# Substitutions in an antibody Fv modelled against a head-tail adaptor protein

This site on a head-tail adaptor protein from Alphaproteobacteria poses a problem of mixed chemistry. Acidic side chains lie among arginines, exposed leucines and glycine-rich loops, so a binder must accommodate both signs of charge as well as nonpolar surface.

Target: MNAFAAGINAIFADPNMARAALHRAGGAGDGAPVRVIFRAPDRIANWNEGRFVTDTIFIDVRVSDVAVLSTGDTFEIDGDLFEVRSDPVRDRERLCWAAEVREL

Starting Fv: VH: EVKLQESGGGLVQPGGSMKLSCVASGFTFSDSRMSWVRQSPEKGLEWVAEIRNKKKNYATHYAESVKGKFIISRDDSKSRLYLQMNSLRAEDTGIYYCVLEGLSYLLRHYWGQGTSVTVSS VL: DIQLTQSPAFMAASPGEKVTITCSVSSSVSKSVLHWYQQKSETSPKPWIYGASNLVSGVPVRFSGSGSGTSYSLTISSMEAEDAATYYCQQHDRYPITFGGGTKLEIK

Binder residues carry H: for the heavy chain or L: for the light chain, and target residues have no prefix. Numbering is sequential along each chain. All structures and outcomes are computed rather than measured, with each effect drawn from a comparison of modelled complexes. Each variant is built on and compared with the working design, the best one so far.

## 1. H:K55R/L:S32I

H:K55, in CDR-H2, forms a salt bridge with D78, while L:S32, in CDR-L1, only grazes G27, T74, E83 and L104. The paired change is predicted to increase affinity, and the variant becomes the working design.

H:R55 packs against D78, hydrogen-bonds to its backbone and pairs with D80. L:I32 rests on G72, T74, E83 and L104. The broader guanidinium group and the added nonpolar bulk could each contribute.

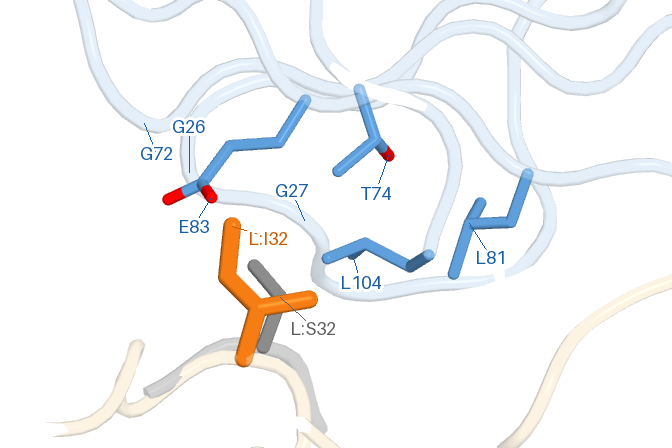
L:S32I near G72, T74, E83 and L104, with the old side chain gray, the new one orange and target residues blue. Dashes in these pictures mark polar contacts in a single prediction; some don't hold up in repeat predictions, and the text doesn't count them.

## 2. L:S30K

L:S30, in CDR-L1, hydrogen-bonds to E83. The predicted binding outcome is a loss, and serine stays.

The variant cannot be placed reliably on the target. Lysine might pair with E83, but its length and the nearby positive charge of R102 may count against it.

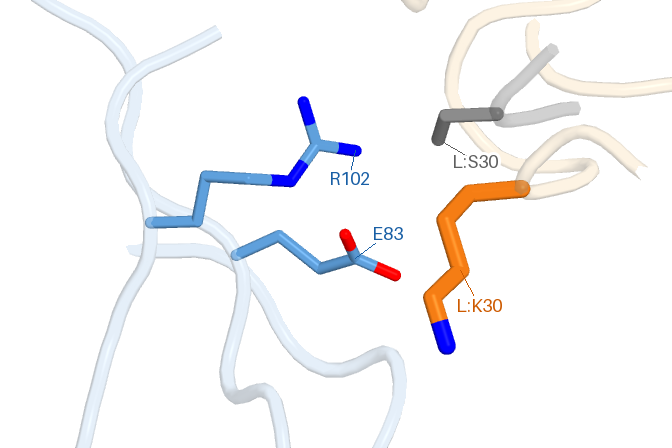
L:S30K beside E83 and R102.

## 3. H:G102I/L:K31R

Neither H:G102, in CDR-H3, nor L:K31, in CDR-L1, contacts the target consistently. The model indicates improved binding, and both substitutions are carried forward.

Neither new residue makes steady contact either. Elsewhere, H:S104 gains hydrogen bonds to R24 and E76, and H:L103 meets G79, while the H:R52 bridge to E103 and some packing on D78 and T74 disappear. Replacing a flexible glycine may reshape CDR-H3, although the two substitutions cannot be separated.

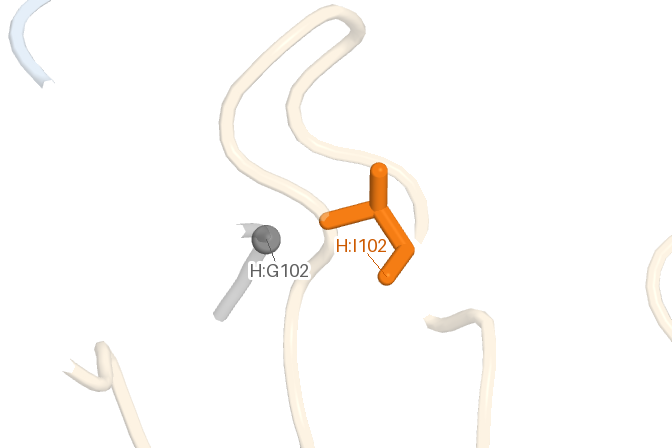
H:G102I, with no target residue close enough to be drawn.

## 4. H:R55K/L:Y50R

H:R55 engages D80 and the D78 backbone. L:Y50, a framework residue, lies against A28 and hydrogen-bonds to the G29 backbone. Together the substitutions lower predicted affinity and are discarded.

The pose shifts. H:K55 keeps the D80 bridge but approaches the like charge of R19, and L:R50 finds no steady partner. H:S104 loses R24, and H:Y105 loses A28 and G29. A loosened hold on this target loop probably outweighs the restored bridge between H:R52 and E103.

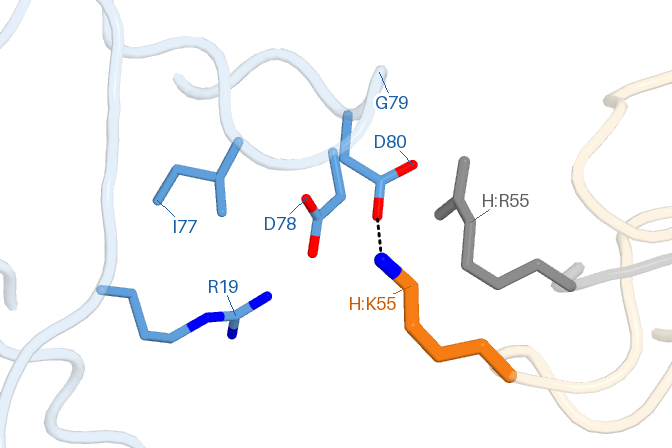
H:R55K near R19, D78 and D80.

## 5. H:L103V

H:L103, in CDR-H3, packs against G79. Relative to the working design, the computed result is a gain, and valine is kept.

H:V103 contacts E76, G79 and D80. H:L106 also settles against L81, though H:Y105 leaves G27. The shorter side chain may let CDR-H3 sit more snugly on the target.

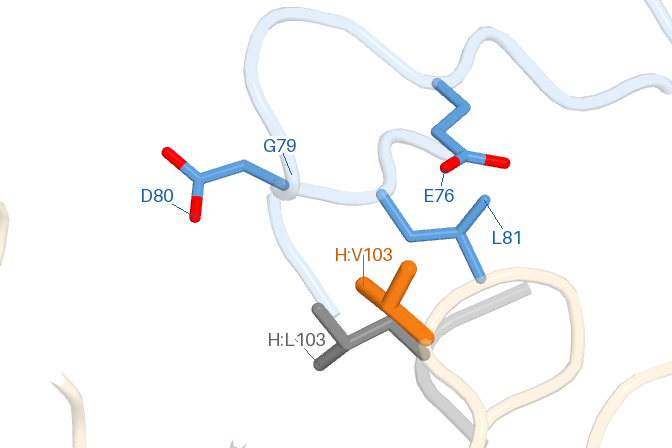
H:L103V among E76, G79, D80 and L81.

## 6. H:Y105D/L:Y50W

H:Y105, in CDR-H3, and L:Y50 both hydrogen-bond to the G29 backbone, and L:Y50 also covers A28. Modelling points to impaired binding, so both tyrosines remain.

H:D105 has no steady contact, and L:W50 merely brushes G27. Some new contacts arise elsewhere, but they apparently fail to compensate for the two hydroxyls that bound the loop's backbone.

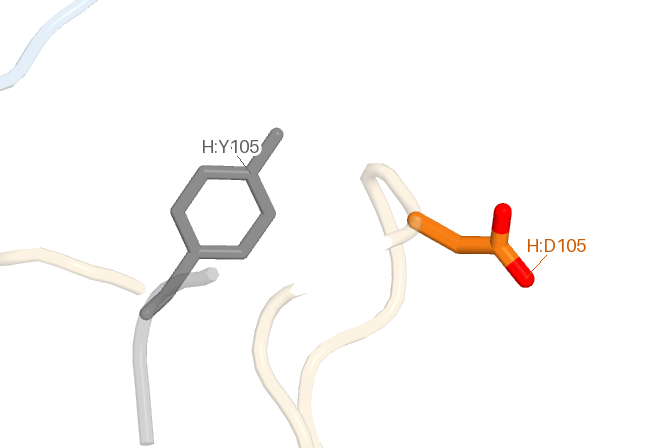
H:Y105D, with the old binder laid onto the new pose and no target residue close enough to be drawn.

## 7. L:D93E

L:D93, in CDR-L3, holds R102 through a salt bridge and a backbone hydrogen bond. The change leaves predicted affinity essentially unaltered, and aspartate is retained.

L:E93 makes both interactions, with some packing traded elsewhere. The flexible arginine can presumably meet a carboxylate at either length.

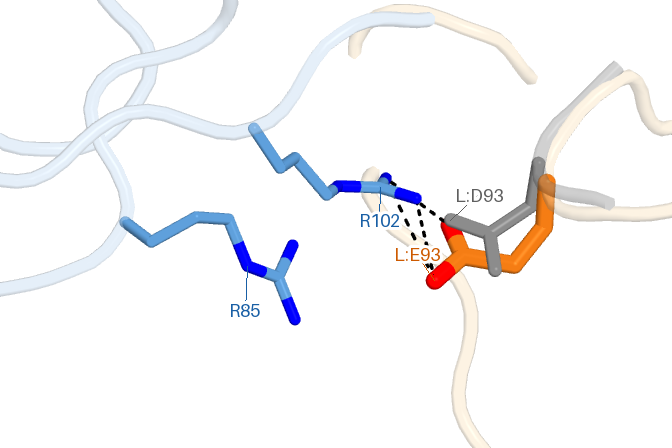
L:D93E near R85 and R102.

## 8. H:R55L/L:V33I

H:R55 binds D80 and the D78 backbone, whereas L:V33, in CDR-L1, now scarcely reaches L104. The expected outcome for binding is a large loss, and neither substitution is kept.

L:I33 packs against L104 and H:L55 against D78, but leucine can form neither of arginine's polar bonds. Removing charge beside two aspartates is the likelier cause, though it is not tested alone.

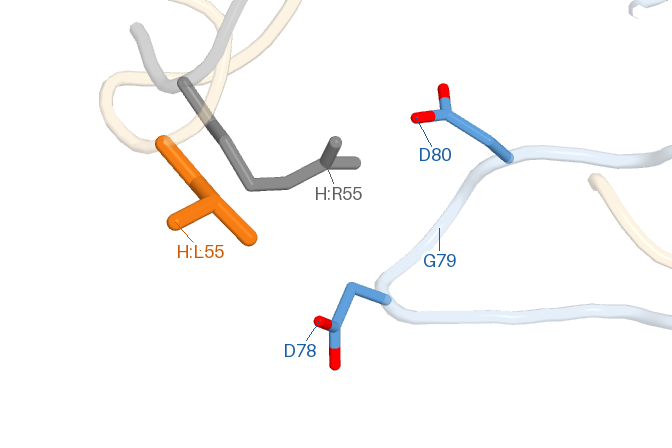
H:R55L beside D78, G79 and D80.

## 9. H:R55S/L:Y50L

H:R55 engages D78 and D80, and L:Y50 engages A28 and G29. The model predicts greatly impaired binding, and the working design stands.

H:S55 only skims D80, and L:L50 has no steady contact. Two polar anchors vanish at once, and extra packing on T74, L81 and L104 seems a poor substitute.

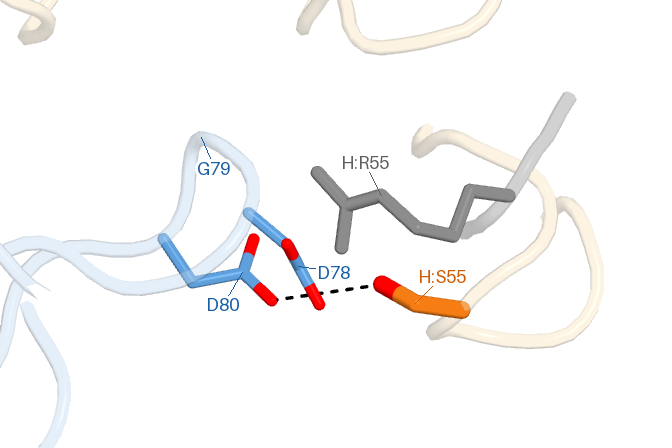
H:R55S beside D78, G79 and D80.

## 10. H:R52Y/L:S30R

H:R52, in CDR-H2, forms a salt bridge with D80, and L:S30 hydrogen-bonds to E83. This pair sharply decreases predicted affinity and is dropped.

H:Y52 makes no steady contact. L:R30 gains a salt bridge with E83 but lies near R85 and R102. Repulsion there would also fit the lysine result in variant 2, although the lost D80 bridge may matter as much.

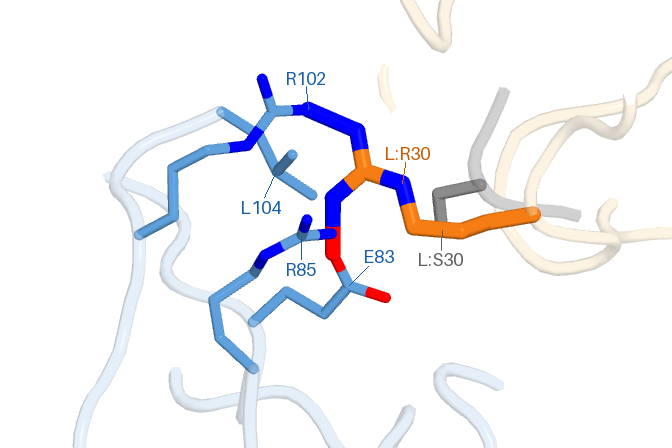
L:S30R near E83, R85 and R102.

## 11. L:V33L

L:V33 makes only marginal contact with L104. The predicted outcome is a gain in binding, and leucine joins the working design.

L:L33 packs against L104, probably because its longer side chain closes a gap between nonpolar surfaces. Isoleucine also reaches L104 in variant 8, where the loss of H:R55 may mask any benefit.

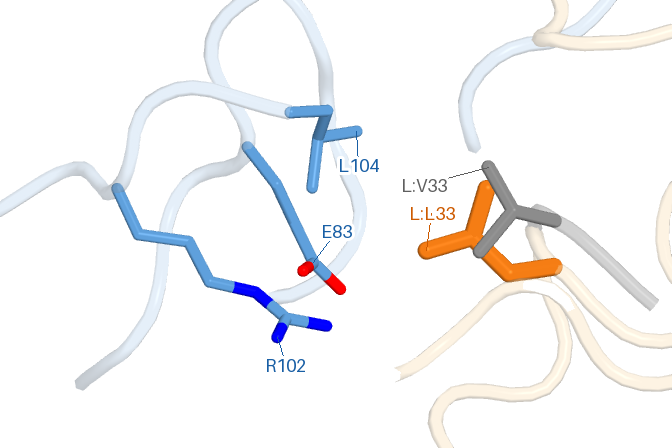
L:V33L near E83, R102 and L104.

## 12. L:Y50N

L:Y50 covers A28 and hydrogen-bonds to the G29 backbone. Modelled binding is severely impaired, so tyrosine stays.

L:N50 makes no steady contact. H:S104 also loses its hydrogen bonds to R24 and E76, and H:Y105 its bond to G29. This single substitution suggests that the tyrosine both grips the target loop and helps position CDR-H3.

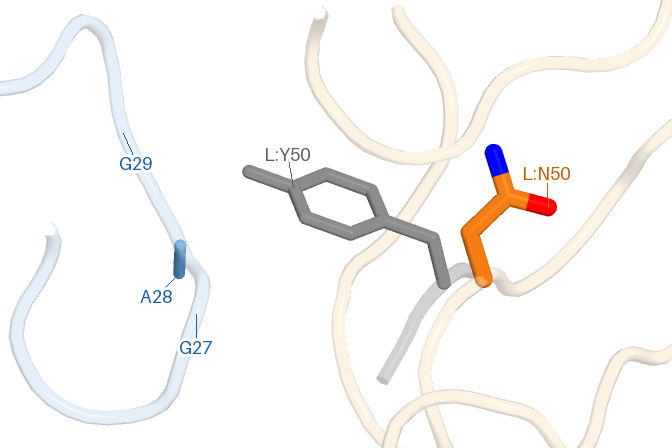
L:Y50N beside G27, A28 and G29.

## 13. L:I32V/L:Y50F

L:I32 packs against G72 and E83, while L:Y50 contacts A28 and G29. The two changes are predicted to reduce affinity greatly, and neither is adopted.

No dependable pose emerges, so contacts cannot explain the result. Valine removes a methylene and phenylalanine removes the hydroxyl that bound G29, and either could matter.

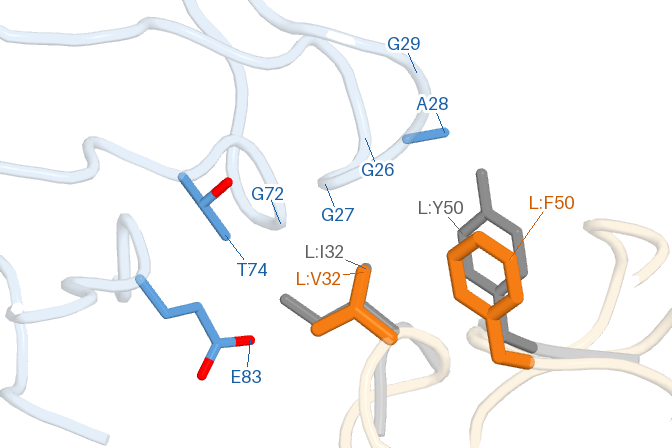
L:I32V/L:Y50F, laid onto the earlier design's pose, near A28, G29, G72 and E83.

## 14. H:K56N/L:L33E

H:K56, in CDR-H2, bridges D80 and E103, and L:L33 rests on L104. The computed outcome is a large loss of binding, leaving the working design unchanged.

The model finds no convincing arrangement. Asparagine cannot form salt bridges, and glutamate puts charge where a nonpolar contact was, so both are plausible causes.

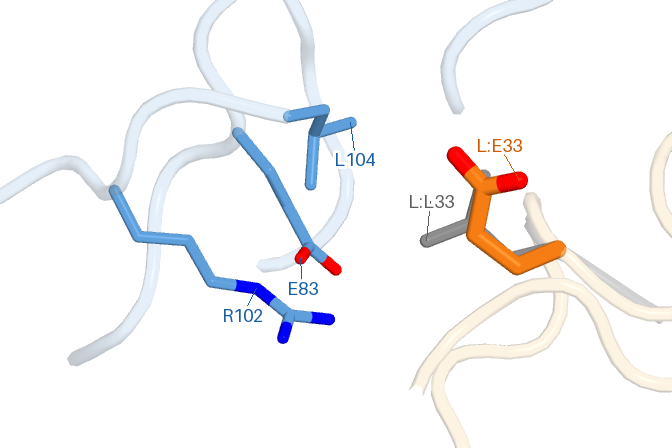
L:L33E, laid onto the earlier design's pose, near E83, R102 and L104.

## 15. H:R55K/L:I32Y

H:R55 pairs with D80, and L:I32 lies against G72 and E83. The prediction is for much weaker binding, and the variant is set aside.

The pose is again too uncertain to interpret. Lysine at H:55 is accommodated in the starting design, which casts some suspicion on the bulk of tyrosine, but neither effect is isolated.

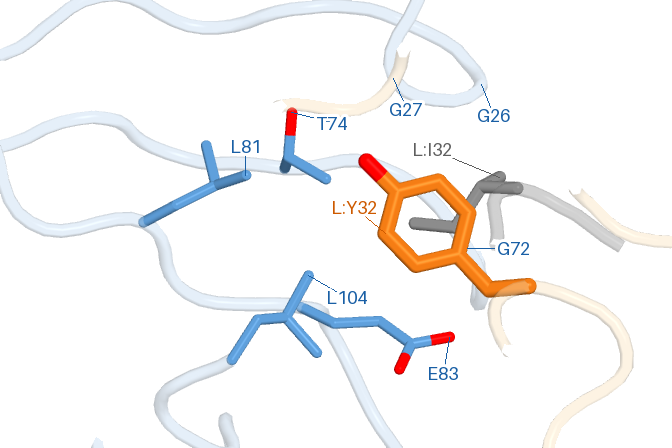
L:I32Y near G72, T74, E83 and L104.

## What the target asks of a binder

The best design is variant 11, which carries H:K55R/H:G102I/H:L103V and L:K31R/L:S32I/L:V33L. Its predicted binding is far better than that of the starting design, although the modelled interface is only moderately confident.

Final Fv: VH: EVKLQESGGGLVQPGGSMKLSCVASGFTFSDSRMSWVRQSPEKGLEWVAEIRNKRKNYATHYAESVKGKFIISRDDSKSRLYLQMNSLRAEDTGIYYCVLEIVSYLLRHYWGQGTSVTVSS VL: DIQLTQSPAFMAASPGEKVTITCSVSSSVSRILLHWYQQKSETSPKPWIYGASNLVSGVPVRFSGSGSGTSYSLTISSMEAEDAATYYCQQHDRYPITFGGGTKLEIK

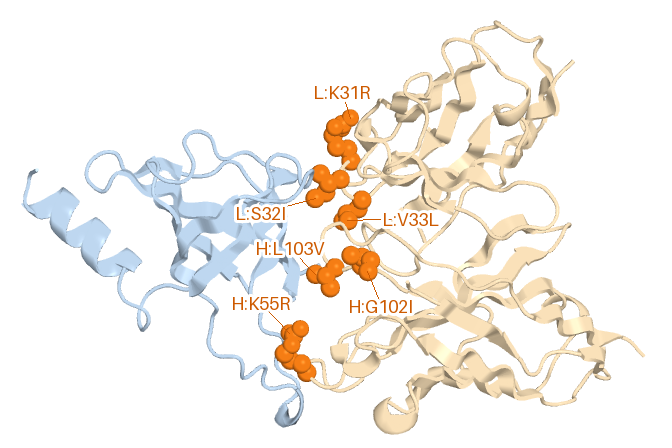
The final complex, with the target pale blue, the binder pale orange and side chains that differ from the start as orange spheres.

The predictions favor positive charge in CDR-H2, with H:R55 and H:K56 facing D80 and H:K56 also reaching E103. Either acidic side chain suits L:93 opposite R102. They favor tyrosine at L:50 and probably H:105 for A28 and the G29 backbone. Further hydrogen bonds run from H:S104 to R24 and E76, from L:S30 to E83, and from H:R33 to the L104 backbone.

Nonpolar contacts appear to depend on size. Valine does better than leucine at H:103, beside E76, and leucine does better than valine at L:33, against L104. L:I32 covers G72 and E83, and H:L106 covers L81 and L104.

The predictions argue against replacing L:Y50 or placing a long cation at L:30. On evidence from paired substitutions only, they also discourage removing positive charge from CDR-H2, putting an acid at L:33 or H:105, and resizing L:I32.